Mutating a minibinder against a bacterial DUF1353 protein

The target is a bacterial DUF1353 domain-containing protein, or possibly one domain of it: MKYREISKRKKSYNYELAETISIQTGILGCNVEIPKFVKLTPDGILTVFAGYAWDGASGIPDSKITRTASLIHDALYQLIREGLLSREQHRLAADNLFRDICIARGGNKTIAGIYWQGLRWFGEKATYPVKNDLEPVIEDKDIILRNVA

The starting design is a 70-residue minibinder: EDLEELLEIKEGHSANIIQQIYRFARDNGFDKIFSLEFWANLSDEEIDELYEFVQLFNERKEEEEKEKKQ

Predicted complex (target, then binder):
């Protein structure tokens, strides 16, 4: 996964996705999209478009492993915030996926389980709508197309 | 007791950091999965990361307690 660090101020996100990525989430039967940001198709493929900005999973230490897992998690939580996914059903799936991605990338299994429990205890608040949640972070197409070479 | 044995296993790390993680594990029911074998196999980087999580957890728990008193 290719991304850039963009942390400057409290208003700014910490990271920006450099190239569009897709991952099998196992969340089947949904056909939802936030244009230019994220897309989830019925076969469970989540696509996160280049330029997507995130600041890591709230309440989880920021490491190379958790930073990657938090991209997918934040994208799924954003779909919940927009009412496109079910908070009751899909927050659990997103939290499970965060843990599973951490383990798959070489994270400690027990620590990943603790992070999962933290998300279960405190993550629900982040699935409620906020103002200006969908503002674009990057407008420079050249950087987006080339910035991870 | 168990803390003293743990401090011997992680002699190269701050006792204050180990104590805070140990109390977190005991207070929140993680003592079974935070066995001595788990501790013995943790890297220094994993200890530091877990310590950061404990700090974040404590902050969130305090914030949640304030909101519930509202």
């Amino acid at each position: 996964m290719k991304y850039r660090e963009i942390s400057k101020r409290k208003k700014s996100y910490n990271y920006e996705l450099a190239e569009t990525i897709s991952i099998q989430t196992g969340i089947l039967g949904c056909n939802v999209e936030i244009p230019k940001f994220v897309k989830l198709t019925p076969d469970g493929i989540l696509t996160v478009f280049a330029g997507y900005a995130w600041d890591g999973a709230s309440g989880i230490p920021d490491s190379k492993i958790t930073r990657t897992a938090s991209l997918i998690h934040d994208a799924l939580y954003q779909l919940i915030r927009e009412g496109l996914l079910s908070r009751e059903q899909h927050r659990l799936a997103a939290d499970n996926l965060f843990r599973d991605i951490c383990i798959a990338r070489g994270g400690n299994k027990t620590i990943a389980g603790i992070y999962w429990q933290g998300l279960r205890w405190f993550g629900e608040k982040a699935t409620y709508p906020v103002k200006n949640d969908l503002e674009p972070v990057i407008e420079d197409k050249d950087i987006i197309l080339r910035n991870v070479a | 007791e168990d803390l003293e044995e743990l401090l011997e296993i992680k002699e190269g790390h701050s006792a204050n950091i180990i104590q805070q993680i140990y109390r977190f594990a005991r207070d929140n029911g993680f003592d079974k999965i935070f066995s001595l074998e788990f501790w013995a196999n943790l890297s220094d980087e994993e200890i530091d990361e877990l310590y950061e999580f404990v700090q974040l957890f404590n902050e969130r728990k305090e914030e949640e307690e304030k909101e519930k008193k509202q």

The site on the target combines a helical surface, bearing Thr110, Ile111, Ile114, Tyr115, Gln117, Gly118, Trp121, Phe122 and Lys125, with a loop that includes Gly59, Ile60 and Pro61. The binder lays its fourth helix across both, while its second and third helices and the loop between them meet the helical surface. All structures and binding outcomes here are computed predictions, and none comes from an experiment. Each mutant is made from, and compared with, the best design so far, called the baseline.

Mutant 1. N28L and R60L replace the binder's Asn28, which rests on target Trp121 from helix 2, and Arg60, which touches target Gly59 and Phe122 from helix 4 and hydrogen-bonds to the Gly59 backbone. Binding-wise, the variant is predicted to be unchanged, so the baseline stays. The leucines keep the contacts with the two aromatic rings, but the hydrogen bond goes, and binder Glu64 leaves target Phe122. The bond may be worth little, unless the two mutations offset each other.

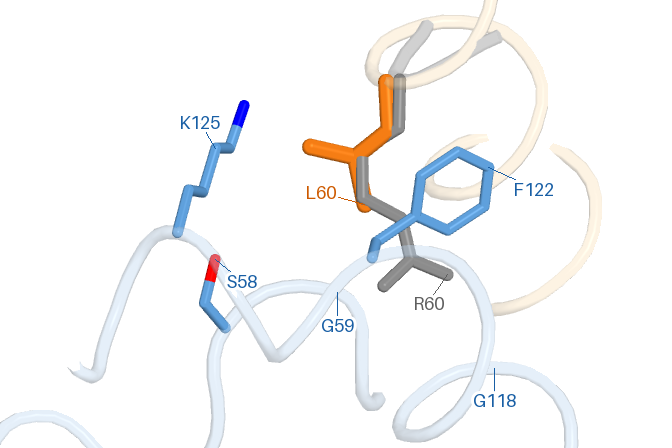
R60L near target Gly59 and Phe122, with the old side chain in gray, the new one in orange and target residues in blue. Only one of the repeated predictions is pictured each time, with dashes for its possible hydrogen bonds; the text goes by what most predictions agree on, which may be fewer bonds.

Mutant 2. I33L changes a binder loop residue lying against target Thr110. In helix 4, E46D shortens a side chain that touches target Ile111, and E49D shortens one that meets target Pro61 and hydrogen-bonds to Tyr115. As far as binding the target goes, the set is neutral in the model and is not kept. Leu33 moves to target Ile114 and Asp46 still reaches Ile111, while Asp49 only grazes the surface. Binder Lys32 and Leu50 gain contacts as Phe34 loses its own, which may even out the exchange.

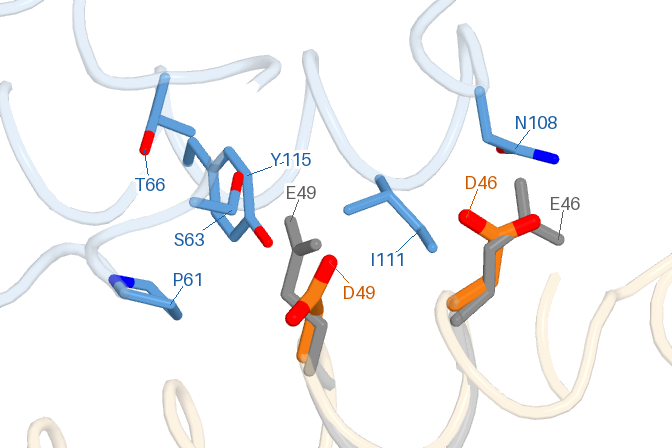
E49D and E46D beside target Pro61, Ile111 and Tyr115.

Mutant 3. I33L, at the loop position facing target Thr110, is now combined with S43T, at a loop position with no steady target contact, and R60Q, which replaces the arginine bonded to target Gly59. The variant shows improved predicted binding and becomes the baseline, with all three mutations. Gln60 keeps only the contact with target Phe122, Leu33 just brushes Thr110, and Thr43 stays clear of the target. These contacts do not explain the gain, and no single mutation can claim it.

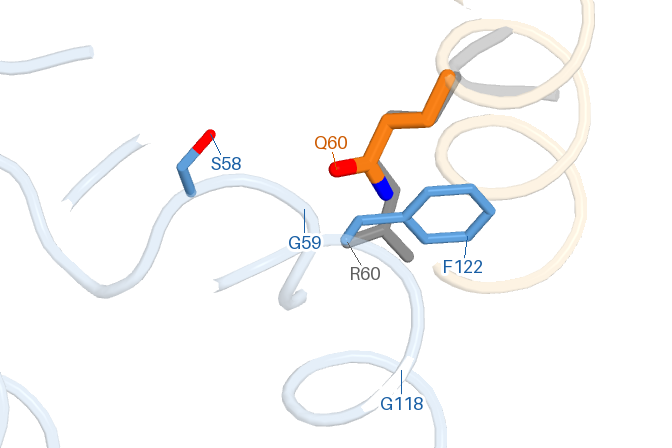
R60Q near target Gly59 and Phe122.

Mutant 4. F38L removes a ring in the binder's helix 3 that covers target Thr110 and Ile111, and Q60R restores arginine beside target Phe122. With these installed, the design is expected to be an inferior binder, and both are dropped. Leu38 reaches only Thr110, and binder Phe34 comes off the target, although Leu33 and Leu50 pick up target Ile114. Arg60 hydrogen-bonds to target Ser58 without rescuing the mutant. Either the smaller side chain at 38 or the returning arginine could be responsible.

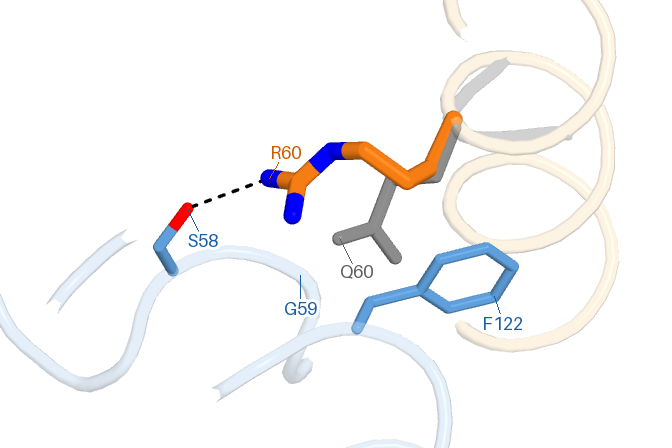
Q60R beside target Ser58, Gly59 and Phe122.

Mutant 5. L6I swaps leucine for its isomer in the binder's helix 1, where it has no lasting contact with the target. Predicted affinity increases relative to the baseline, and L6I is carried forward. Ile6 does not engage the target either, but binder Glu49 gains a hydrogen bond to target Ser63. The effect is presumably indirect, perhaps a small adjustment in how the binder's helices sit together.

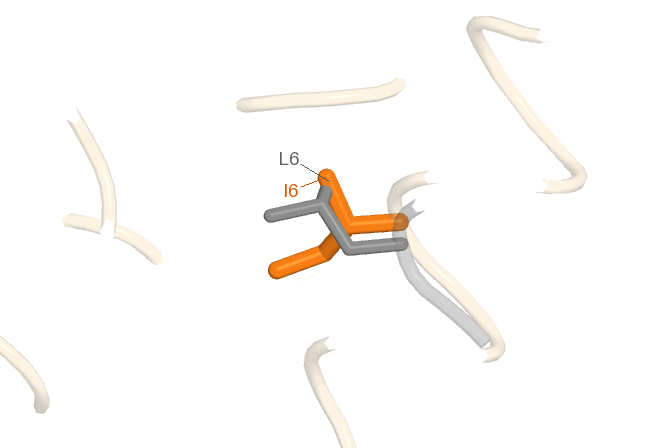
L6I, with no target residue close enough to be drawn.

Mutant 6. E52T, F53K and E64L all fall in helix 4. Binder Glu52 touches target Pro61, Glu64 touches target Phe122, and Phe53 sits among target Ile60, Pro61, Ile114, Tyr115 and Gly118. Carrying these mutations, the binder is predicted to bind far less readily, and the baseline stands. The model cannot place it on the target with confidence, so there are no new contacts to read. Putting a charged lysine into a largely nonpolar hollow is a plausible cause, though the other mutations may contribute.

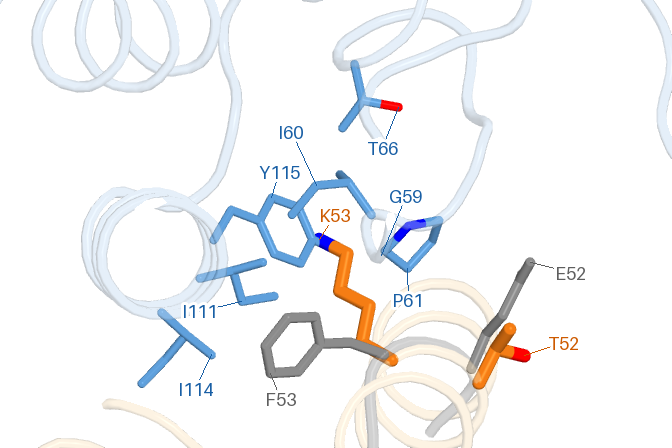
F53K and E52T, with the mutant laid onto the earlier design's pose, near target Ile60, Pro61, Ile114 and Tyr115.

Mutant 7. E49D, now alone, shortens the binder glutamate that lies against target Pro61 and hydrogen-bonds to Ser63 and Tyr115. In terms of computed binding, the variant is unchanged, and Glu49 stays. Asp49 keeps the charge but scarcely reaches any of the three. The hydrogen bonds seem to add little, perhaps because water serves these polar groups about as well.

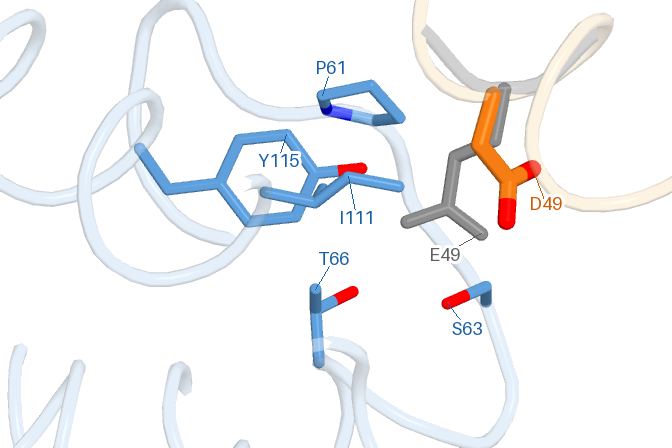
E49D beside target Pro61, Ser63 and Tyr115.

Mutant 8. E46D trims the binder side chain on target Ile111, and F53L replaces the ring seated between the target's loop and helix. For modelled binding, the pair is severely detrimental and is discarded. Asp46 only skims Ile111, and Leu53 keeps target Pro61, Ile114 and Tyr115 but loses Ile60 and Gly118. Elsewhere the contacts reshuffle, with binder Phe24 and Phe34 giving up some of theirs. Since E46D was tolerated within mutant 2, the likelier cause is that leucine underfills the hollow.

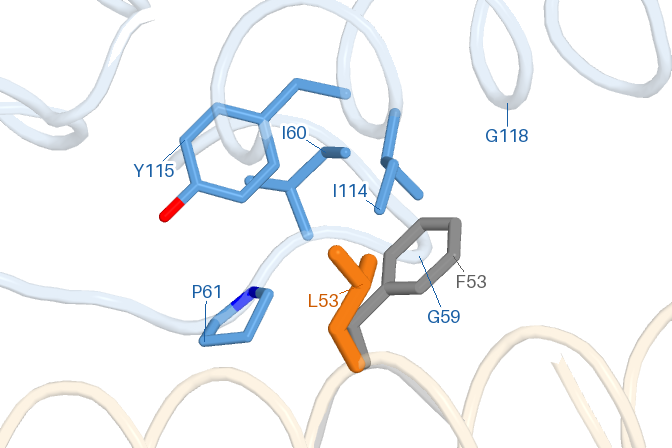
F53L among target Ile60, Pro61, Ile114, Tyr115 and Gly118.

Mutant 9. E52L puts a nonpolar side chain where binder Glu52 leans on target Pro61. The variant shows unchanged binding in the prediction and is not adopted. Leu52 makes the same contact. The proline probably needs only a few carbon atoms to rest against, and the stem of a glutamate already supplies them.

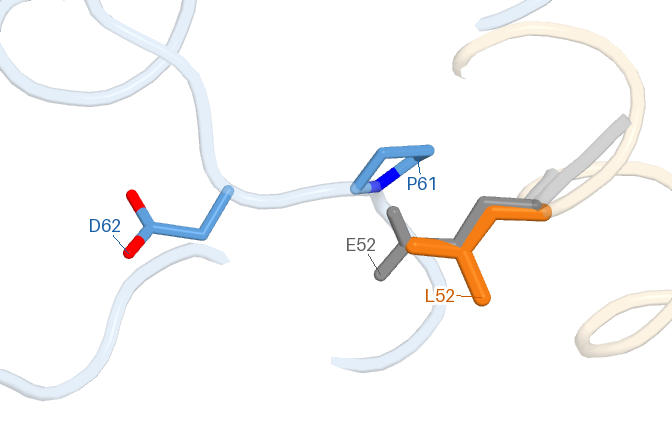
E52L beside target Pro61 and Asp62.

Mutant 10. D31T lies in the binder loop after helix 2 and L36P lies in helix 3, and neither original residue holds a steady contact with the target. With both installed, the design is predicted to be a superior binder and becomes the baseline. The new residues also stay off the target, but their neighbors shift. Binder Lys32 now meets target Thr110 and Leu33 meets Ile114, while Phe34 leaves both and Phe38 leaves target Ile111. Proline restricts the backbone and threonine removes a charge, so the pair may settle the loop into a better shape, though their shares cannot be separated.

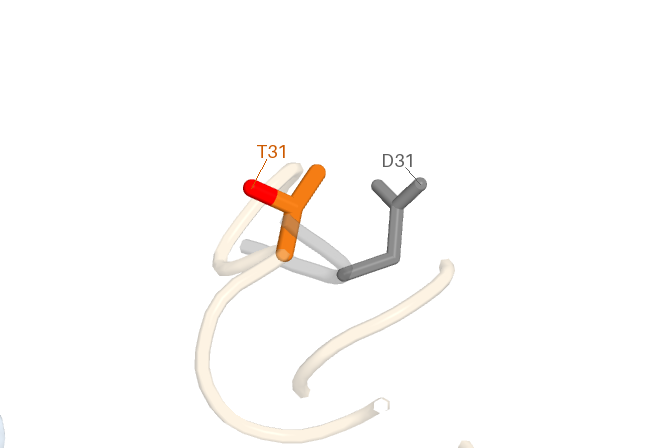
D31T, with no target residue near enough to be shown.

Mutant 11. F30L replaces the binder loop ring that spans target Ile114, Gln117 and Trp121. Computed affinity decreases sharply against the baseline, so Phe30 is retained. Leu30 is left with a glancing touch on Trp121. Binder Lys32 and Leu33 lose their contacts and Glu49 loses its bond to target Ser63, while Phe34 and Phe38 regain some packing. This single mutation suggests that being nonpolar is not enough here, and that a broad, flat ring is needed to bridge the patch.

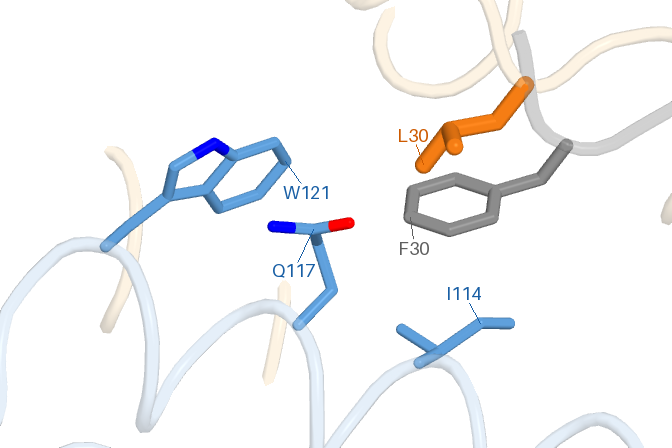
F30L facing target Ile114, Gln117 and Trp121.

Mutant 12. F30W enlarges that same ring, and N28P replaces the binder asparagine on target Trp121. So modified, the binder is expected to engage the target much less readily, and neither mutation is kept. Trp30 touches only target Ile114 and Pro28 has no steady contact, so both positions lose Trp121. The indole may fit poorly, or proline, which lacks a backbone NH, may distort helix 2.

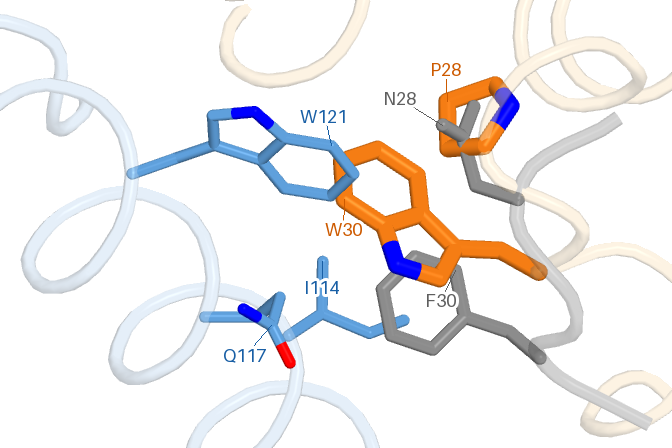
F30W and N28P near target Ile114, Gln117 and Trp121.

Mutant 13. N28I alone changes the helix 2 asparagine that rests on target Trp121. Binding-wise, the variant is predicted to be impaired, and the baseline holds. Ile28 still touches Trp121, but binder Phe24 loses target Ile114 and Glu49 loses its bond to target Ser63. Leucine was tolerated here within mutant 1, so the trouble may be isoleucine's branching close to the backbone, which could nudge the helix.

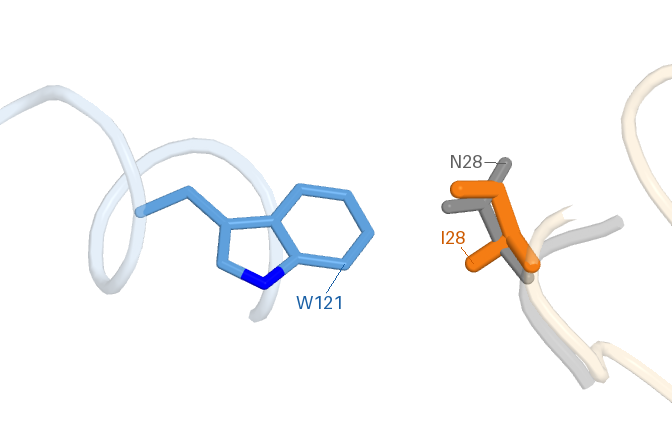
N28I beside target Trp121.

Mutant 14. E49K reverses the charge of the binder residue bonded to target Ser63 and Tyr115, F53Y adds a hydroxyl to the ring in the hollow, and E64Q neutralizes a residue on target Phe122. The model finds the combination strongly detrimental to binding, and it is rejected. Each new residue hydrogen-bonds to the target backbone: Lys49 at Asp62, Tyr53 at Ile114 and Gln64 at Trp121. However, Lys49 gives up the glutamate's contacts, Tyr53 loses target Gly118, and binder Asn28, Lys32 and Leu33 come away. The hydroxyl may unseat the ring, but its effect is not isolated.

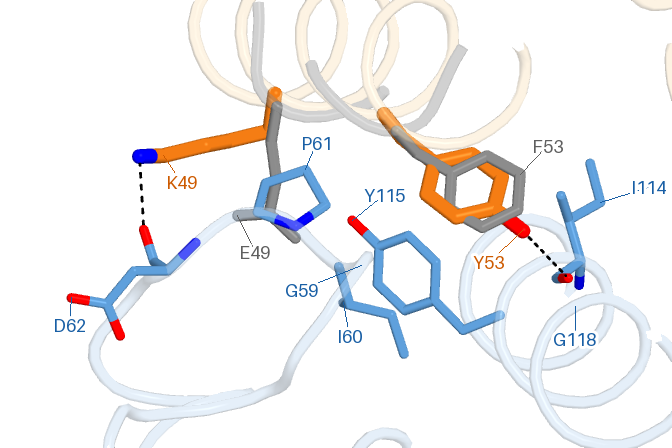
F53Y and E49K near target Pro61, Asp62, Ile114, Tyr115 and Gly118.

Mutant 15. E49D returns on the present baseline, where binder Glu49 still touches target Pro61 and bonds to Ser63 and Tyr115. The variant shows no real change in predicted binding and is set aside. Asp49 again falls almost out of reach of all three, supporting the view that these bonds are dispensable.

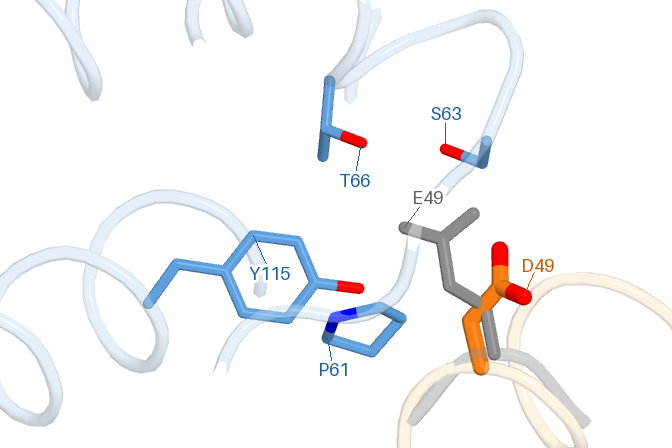
E49D near target Pro61, Ser63, Thr66 and Tyr115.

Mutant 16. K32Q alters the binder loop residue on target Thr110, and F53S puts a small polar group in place of the ring between the target's loop and helix. With these installed, the design is modelled as a far inferior binder, and the baseline remains. Gln32 keeps its contact and adds a hydrogen bond to Thr110, whereas Ser53 reaches only target Pro61. Binder Phe30 also loses target Trp121, and Glu49 and Glu67 each lose a polar link. An emptied hollow is the most likely explanation.

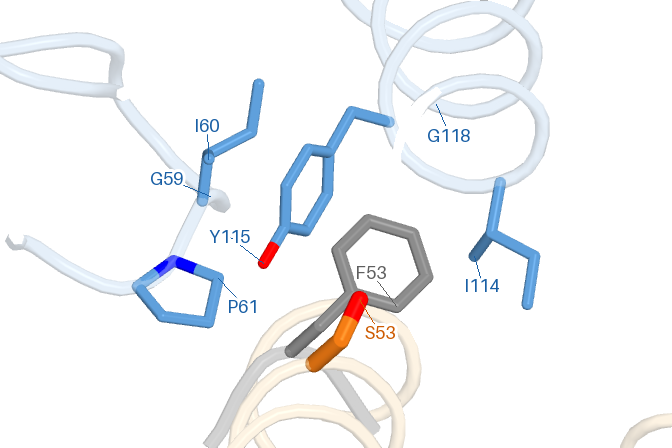
F53S among target Ile60, Pro61, Ile114, Tyr115 and Gly118.

Mutant 17. K32T shortens the binder residue on target Thr110, and E67R reverses the charge of the helix 4 glutamate that forms a salt bridge with target Lys125. Predicted affinity is maintained relative to the baseline, which stays in place. Thr32 still meets Thr110, Arg67 has no stable partner, and binder Phe38 gains target Asn108. The salt bridge may matter little, although the other changes could mask its loss.

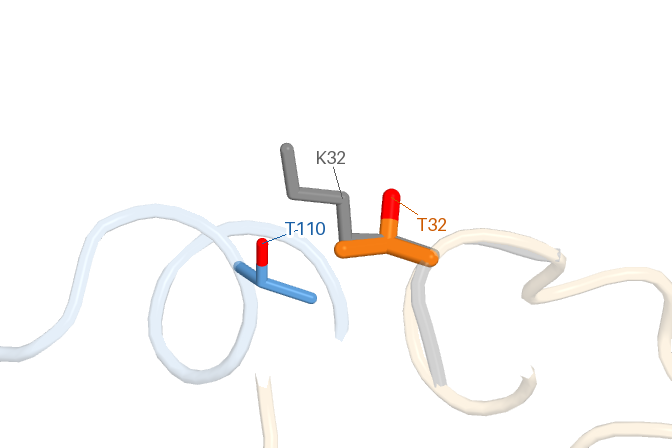
K32T beside target Thr110, with the old binder laid onto the new pose.

Mutant 18. E67A alone removes the binder's carboxylate opposite target Lys125. Bearing this mutation, the binder is expected to bind as before, and Glu67 is kept. Ala67 makes no lasting contact. The salt bridge thus appears expendable, as is common for charge pairs at the watery edge of an interface.

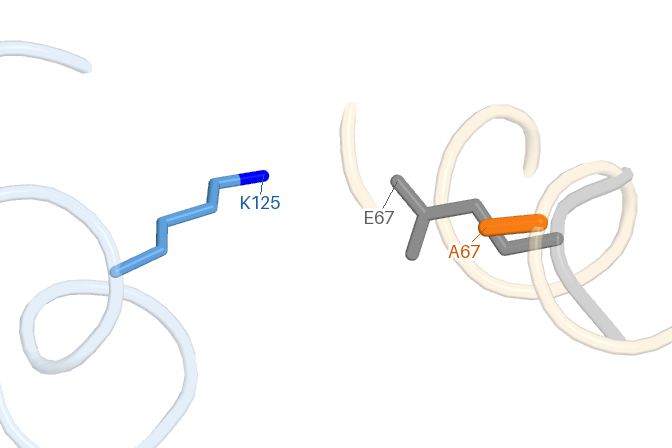
E67A near target Lys125.

The best design overall is mutant 10, which carries L6I, D31T, I33L, L36P, S43T and R60Q. It is predicted to bind far better than the starting design, with a confidently modelled interface.

Its sequence is: EDLEEILEIKEGHSANIIQQIYRFARDNGFTKLFSPEFWANLTDEEIDELYEFVQLFNEQKEEEEKEKKQ

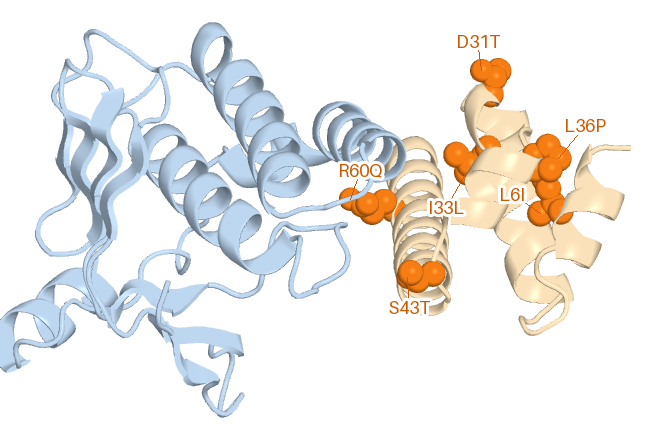
The whole final complex, with the target in pale blue, the binder in pale orange and the side chains that differ from the start as orange spheres.

For this target, the predictions favor a nonpolar interface built on two binder phenylalanines. Phe30 spans target Ile114, Gln117 and Trp121, and even leucine is a costly substitute. Phe53 fills the hollow formed by target Ile60, Pro61, Ile114, Tyr115 and Gly118. Every mutant that replaces it fares far worse, although each carries other mutations too. Binder Phe24, Leu33, Phe38, Leu50, Leu56 and Phe57 supply the surrounding packing, but their individual worth is not established.

The polar positions look more forgiving. Binder position 49 accepts aspartate, 52 accepts leucine and 67 accepts alanine, while the favored design has glutamine at 60. The predictions argue against isoleucine, and possibly proline, at binder position 28, and against trading ring packing for extra hydrogen bonds. They favor leaving the two central rings intact and exploring the binder residues that support the interface from outside it, such as positions 6, 31 and 36.